A methionine in one of the target's loops lies against the starting nanobody, met by side chains from CDR1, CDR2 and the framework. The target is a cyanophage baseplate Pam3 plug gp18 domain-containing protein from Eubacteriales, possibly just one domain of it. Every structure and effect described here is computed, and none has been confirmed by experiment.

Target sequence: MTGYLLPVTGETWQVMTLDLSIGGEPFHAQAELRYLPAADQWFFSLWDHAAGELLVNMIPLICSRGEMNDLLRPFRHLRNGKGAGSLLCLRGTEEPSTRDPAGENLAEFRLLFLDEIPDEN

Starting nanobody: QVQLQESGGGLVQAGGSLRLTCALSERISSLFMVGWFRQPPGKEREFVASLIGESGITHYTDSVKGRFTISRDNAENTLYLQMNSLKTEDTAVYYCAALAGVSVYTNILEFYWGQGTQVTVSS

Predicted starting complex, target first:
Amino acid sequence: MTGYLLPVTGETWQVMTLDLSIGGEPFHAQAELRYLPAADQWFFSLWDHAAGELLVNMIPLICSRGEMNDLLRPFRHLRNGKGAGSLLCLRGTEEPSTRDPAGENLAEFRLLFLDEIPDEN
Amino acid sequence: QVQLQESGGGLVQAGGSLRLTCALSERISSLFMVGWFRQPPGKEREFVASLIGESGITHYTDSVKGRFTISRDNAENTLYLQMNSLKTEDTAVYYCAALAGVSVYTNILEFYWGQGTQVTVSS
Repeated sequence: MTGYLLPVTGETWQVMTLDLSIGGEPFHAQAELRYLPAADQWFFSLWDHAAGELLVNMIPLICSRGEMNDLLRPFRHLRNGKGAGSLLCLRGTEEPSTRDPAGENLAEFRLLFLDEIPDEN
Repeated sequence: QVQLQESGGGLVQAGGSLRLTCALSERISSLFMVGWFRQPPGKEREFVASLIGESGITHYTDSVKGRFTISRDNAENTLYLQMNSLKTEDTAVYYCAALAGVSVYTNILEFYWGQGTQVTVSS
């Protein structure tokens, strides 16, 4: 199991390329982060860069609170059942906060991408 | 490489308690995350609890929340799992794990695992 910390910045629209191995197969992914001021929320999209295919479209970044919250759990049917990996939004600071990524606070979080996450099957 | 060694497993009756200990070769604050996983008989390894090295913030799988507590001793490079109100479904091999960077030049993290300690909860 391998983890990737997404190299996030302060820009309201960010794109990054990930070389992953998910379900035992190479996955050349493109991750996109976009801040929408009207909603005061950050959103995540995921592309299969090699195929030019949008896999996950504009899901809100929601911070894990007491329980691990895999934001990609609903998408495990993708890529012929191989899934799209797991994405965790984790609080990276000691200050008590229950808020999600918003405005200019994205740097307070750590976006961890995993090639899988064990669950209670 | 991070080295991990678990201890504290054993046989306990349902409703009882155990405390697992994990000795690490490095400071927990220098690791991205440390935690506990378990492998029940005939099942895949599953997440139990984690602690972020930088902040000390904890997360738990739903089935152990309120019963298990992850904690650390930074001076002793030691991670704990206090398990209370044990149930027969908690029977598993428990693994200590660390998620740490492979180098300062990449954003890639690898898992490092202990050998495991058996916990058996009898009715």

Numbering runs sequentially along each chain, with no antibody scheme applied. That methionine is target M68, contacted by binder M33, F47 and H59. Nearby, CDR2 reaches target R91, T93 and E94, while CDR3 runs along the target's N-terminal strand. The starting nanobody is the first lead.

## Mutant 1: CDR2 and CDR3

I52->D/T58->Y/E110->T is predicted to bind far more weakly than the start. Binder D52, like the isoleucine before it, only grazes the target, and forms no salt bridge with nearby target R91 or R110. Binder Y58 stays marginal, and T110 gives up the glutamate's packing on target T2. Binder F32 also loses target L90. A charge beside that leucine may be costly, but the substitutions cannot be separated.

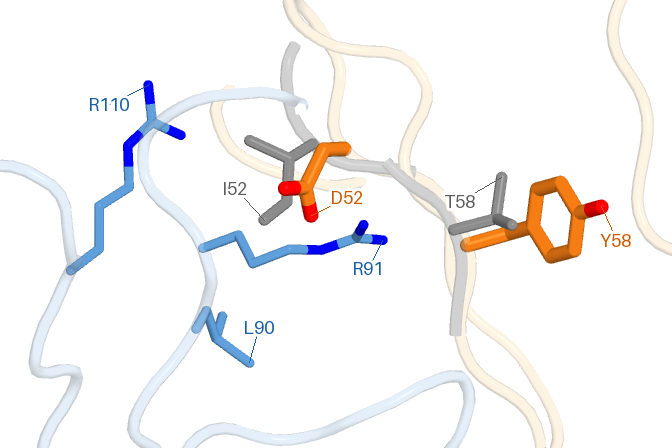
I52->D and T58->Y with target L90, R91 and R110, showing old side chains in gray, new ones in orange and target residues in blue. In every panel, a dashed line is a polar contact in that particular model; the description keeps to bonds found in a majority of the models.

## Mutant 2: position 111

F111->L scores about level with the start, which remains the lead. This CDR3 residue packs against target M1 in either form, and the leucine version adds a backbone hydrogen bond to it. An aromatic ring seems unnecessary here.

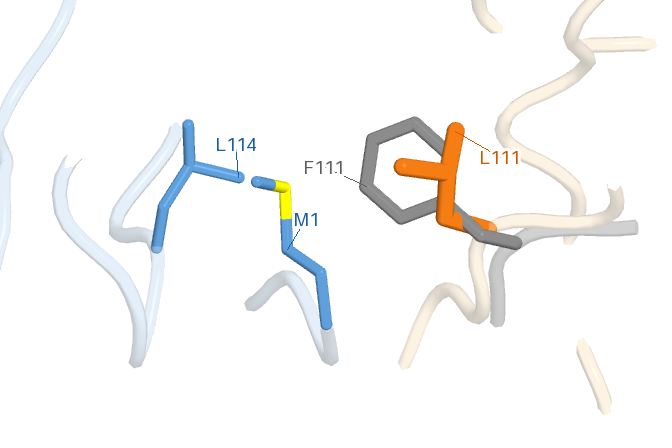
F111->L beside target M1 and L114.

## Mutant 3: positions 57, 105 and 111

I57->W/Y105->S/F111->L outperforms the start in silico and becomes the current lead. In CDR2, W57 keeps the isoleucine's packing on target R91 and adds a hydrogen bond to the target T93 backbone. Binder S55 gains a hydrogen bond to the target R91 backbone.

Binder position 105 has no stable contact either way, and F111->L was neutral alone. Tryptophan, with its broad ring and NH donor, is the likeliest contributor, though it is not tested by itself.

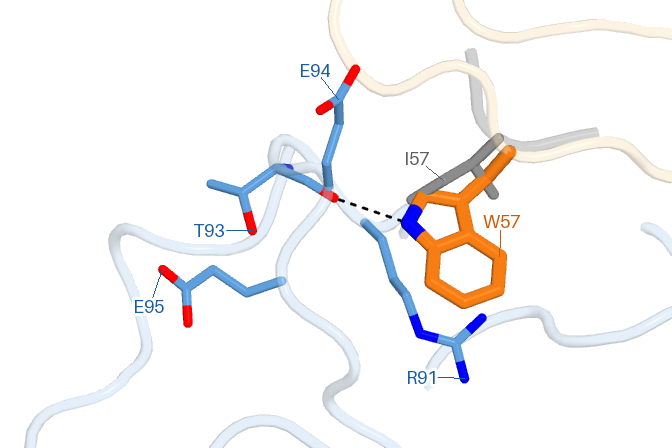
I57->W with target R91, T93, E94 and E95.

## Mutant 4: all three CDRs

M33->I/I52->M/E110->M scores far below the current lead. In CDR1, the branched I33 only brushes target M68, where methionine packed against it. Binder M52 extends its packing from target L90 to R91. Binder M110 still rests on target T2 but loses the glutamate's hydrogen bond. Either loss could matter more than the added packing.

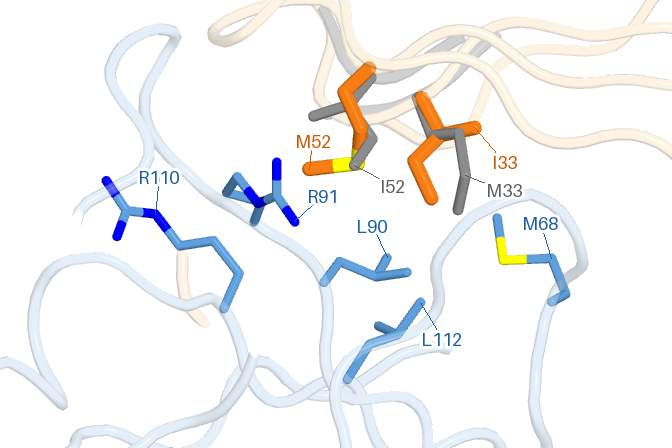
I52->M and M33->I among target M68, L90, R91, R110 and L112.

## Mutant 5: position 58

On its own, T58->D is predicted to impair binding severely. The CDR2 threonine only skims target R65, and aspartate makes no lasting contact. The losses appear elsewhere: binder F47 leaves target M68, the salt bridge from binder E54 to target R110 breaks, and binder S55 loses its hydrogen bond. Threonine suits β-strands much better than aspartate does, so it may help hold CDR2 in position.

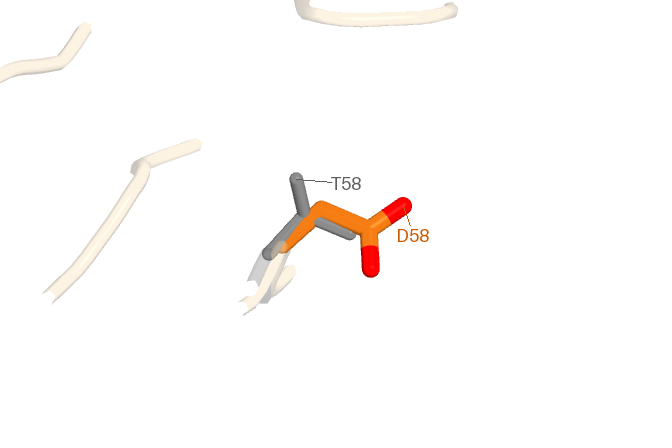
T58->D, with the previous binder laid onto the new pose and no target residue near enough to draw.

## Mutant 6: positions 57, 109 and 111

W57->T/L109->F/L111->T underperforms the current lead in silico by a wide margin. Binder T57 retains only glancing contact with target R91 and T93, without the hydrogen bond. Binder F109 preserves the leucine's contacts with target G3 and L5, while T111 trades packing on target M1 for hydrogen bonds to its backbone. Reduced packing at 57 and 111 is a plausible cause.

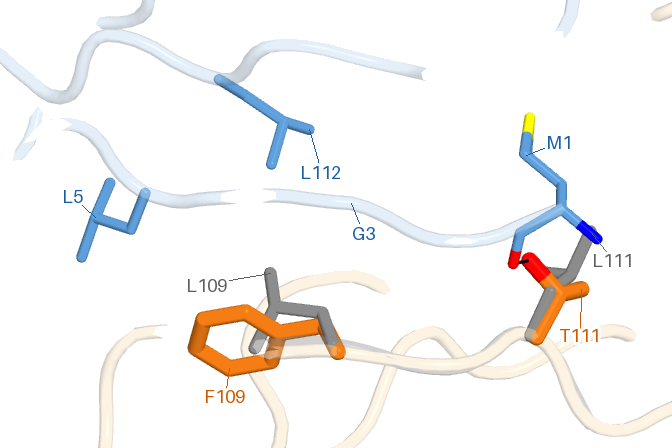
L109->F and L111->T with target M1, G3, L5 and L112.

## Mutant 7: position 59

With H59->Q, the nanobody is predicted to bind much more weakly. The CDR2 histidine lies against target S64, E67 and M68, whereas glutamine keeps only M68. Binder W57 also loses its hydrogen bond to target T93. Both side chains are polar, so the flat ring may be what fits this target loop.

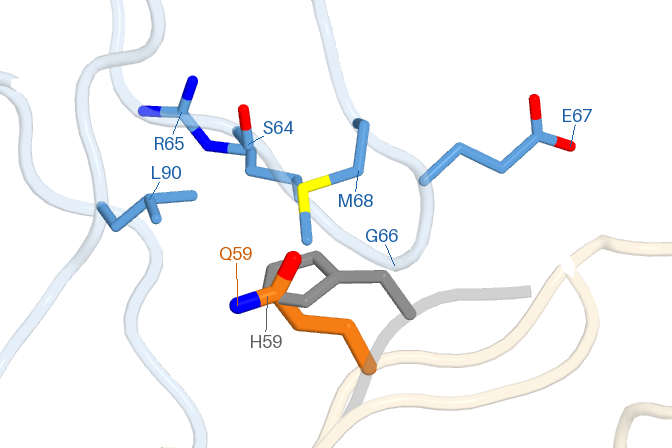
H59->Q beside the target loop from S64 to M68, and target L90.

## Mutant 8: position 53

G53->V is predicted to improve binding and takes over as the current lead. Neither residue makes a steady contact with the target, but others in CDR2 gain some. Binder W57 now packs on target E94 and hydrogen bonds to its backbone, and binder H59 reaches target R65. This comes despite the loss of a salt bridge between binder K65 and target E67. Valine restricts the backbone more than glycine and may settle the loop into a better shape.

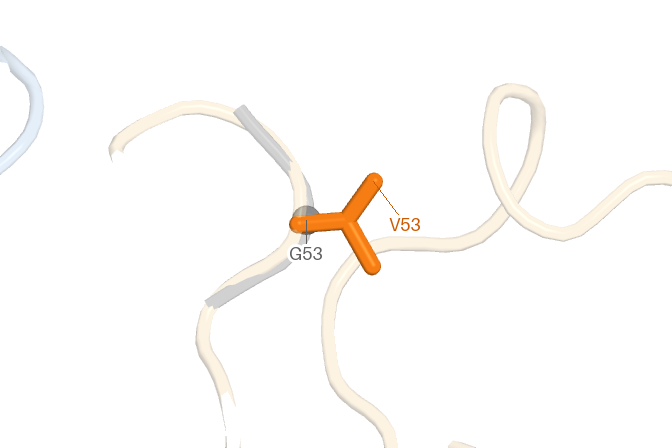
G53->V, with no target residue close enough to be drawn.

## Mutant 9: positions 55, 99 and 110

A large drop in predicted binding follows S55->E/L99->I/E110->N. Binder E55 forms a salt bridge with target R110, but abandons the serine's hydrogen bond to target R91 and its packing on G92 and T93. Binder W57 loses its hydrogen bonds too. In CDR3, I99 loosens from target L112 and N110 from target T2. The new charge pair evidently does not make up for the combined disruption.

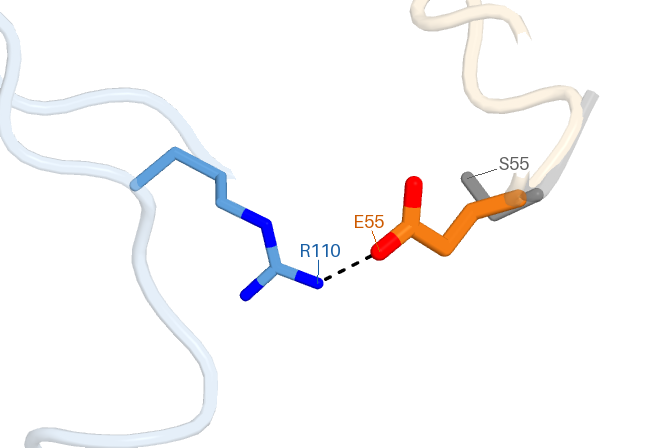
S55->E and target R110, with the previous binder laid onto the new pose.

## Mutant 10: positions 57, 106 and 108

W57->K/T106->Y/I108->T scores far below the current lead. No reliable pose emerges, so the new contacts are unknown. In the lead, binder W57 holds the target's R91 to E94 stretch, I108 packs on target Y4, and T106 only grazes target L5. Lysine might be repelled by target R91, and threonine offers Y4 less hydrophobic surface, but both ideas are conjecture.

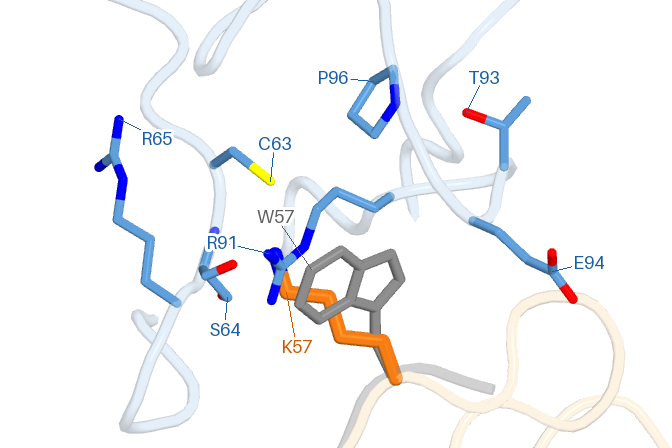
W57->K laid onto the lead's pose, with target residues including R65, R91, T93 and E94.

## Mutant 11: positions 57, 107 and 109

W57->Q/N107->F/L109->N also underperforms heavily in silico, and its placement on the target is uncertain. Besides removing the tryptophan, it alters binder N107 and L109, whose backbones pair with target L5 and G3. Such bonds can survive a side chain change, as they did with F109, but asparagine would poorly replace the leucine's hydrophobic packing. No one substitution can be blamed.

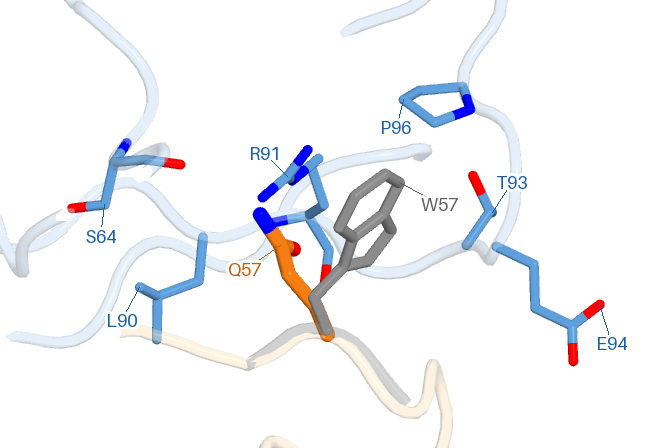
W57->Q laid onto the lead's pose, with target residues including R91, T93, E94 and P96.

## Mutant 12: position 59

H59->N is predicted to bind far more weakly than the current lead. Here the histidine packs along target S64 through M68 and hydrogen bonds to the R65 backbone. The smaller asparagine only brushes target G66, E67 and M68, and binder F47 slips off M68. Together with the glutamine result, this suggests that an amide cannot stand in for the imidazole ring.

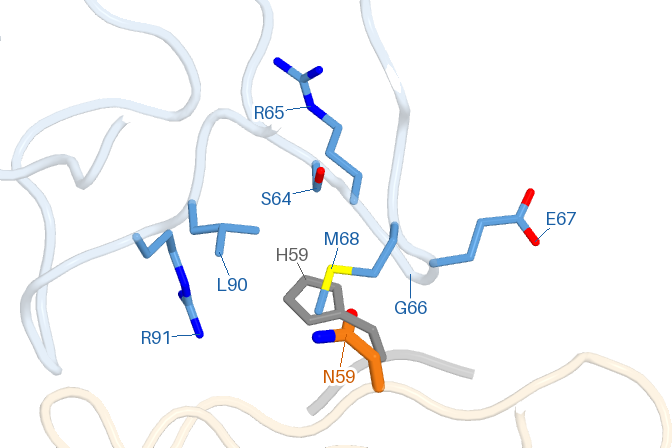
H59->N with the target loop from S64 to M68, plus target L90 and R91.

## Mutant 13: CDR1 and CDR3

M33->L/G101->R/T106->G scores above the current lead and replaces it. Binder L33 keeps the packing on target M68 that I33 loosened in mutant 4. Binder R101 and G106 only skim target L5. Elsewhere, binder N107 gains packing on target L5 and T61 hydrogen bonds to target E67, while binder L99 eases away from target L112. The contacts at the substituted positions do not explain the gain.

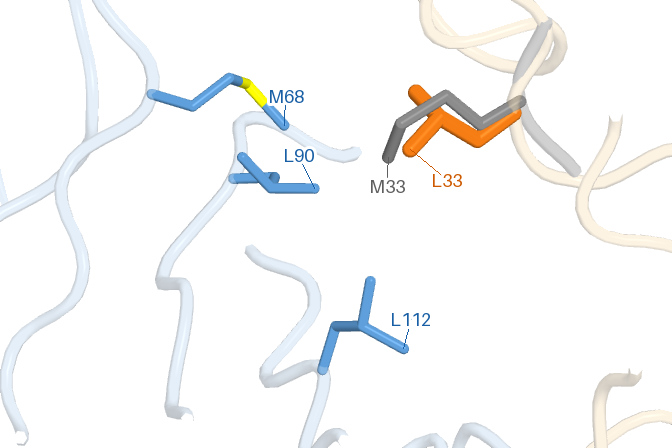
M33->L with target M68, L90 and L112.

## Mutant 14: position 52

I52->V leaves predicted binding essentially unchanged, so the current lead stays. Valine packs on target L90 as isoleucine does. Binder H59 and T61 lose hydrogen bonds, while H59 gains packing on target G66 and E67. Either branched hydrophobic side chain seems adequate.

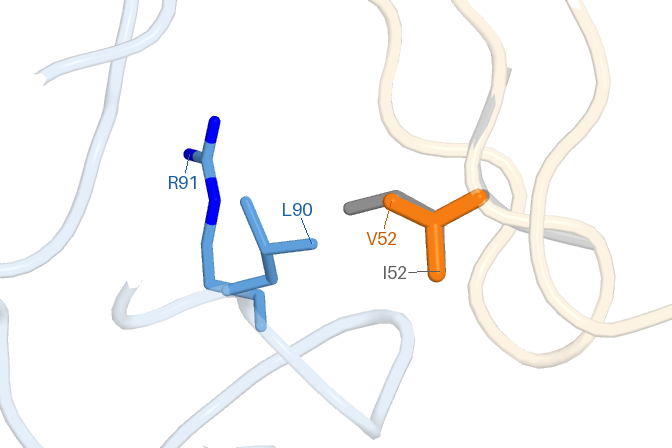
I52->V beside target L90 and R91.

## Mutant 15: positions 99, 108 and 110

L99->N/I108->F/E110->D is predicted to impair binding sharply, and yields no trustworthy pose. In the lead, binder L99 lies loosely by target L112 and L114, I108 packs on target Y4, and E110 hydrogen bonds to target T2. Aspartate keeps the charge but shortens the reach, and the other substitutions change polarity and bulk. Their separate effects are unknown.

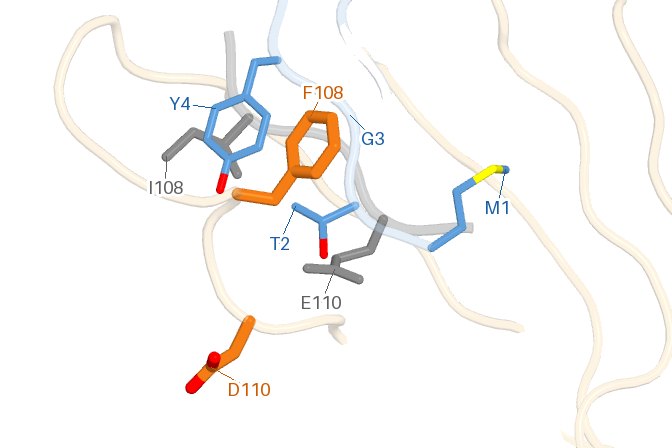
I108->F and E110->D along target M1, T2, G3 and Y4.

## What this target wants

Mutant 13 is the best design overall, with a confidently modelled interface and a prediction of much tighter binding than the start. It carries M33->L/G53->V/I57->W/G101->R/Y105->S/T106->G/F111->L.

Final nanobody: QVQLQESGGGLVQAGGSLRLTCALSERISSLFLVGWFRQPPGKEREFVASLIVESGWTHYTDSVKGRFTISRDNAENTLYLQMNSLKTEDTAVYYCAALARVSVSGNILELYWGQGTQVTVSS

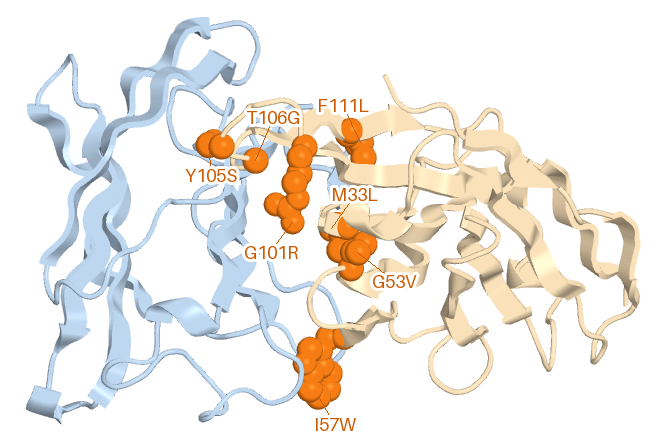
The final complex, with the target in pale blue, the binder in pale orange and side chains that differ from the start as orange spheres.

The predictions favor a CDR2 that fits closely against the target's loops. Single substitutions give the firmest evidence: keep binder H59 against the target's S64 to M68 loop, with V53 and T58 apparently supporting the fit. Combined substitutions also point to a small polar S55 and a large aromatic W57, which hydrogen bond to the target backbone between R91 and E94.

Hydrophobic side chains complete this patch in the model: binder L33 and F47 on target M68, and F32 with isoleucine or valine at 52 on target L90. Binder E54 pairs with target R110. In CDR3, binder residues 107 to 111 follow the target's N-terminal strand through backbone hydrogen bonds, with hydrophobic residues at 108, 109 and 111 and glutamate reaching target T2 from 110.

The predictions argue against amides at binder position 59 and aspartate at 58. Every mutant that replaces W57 or E110 also scores far lower, although each carries other substitutions that may share the blame.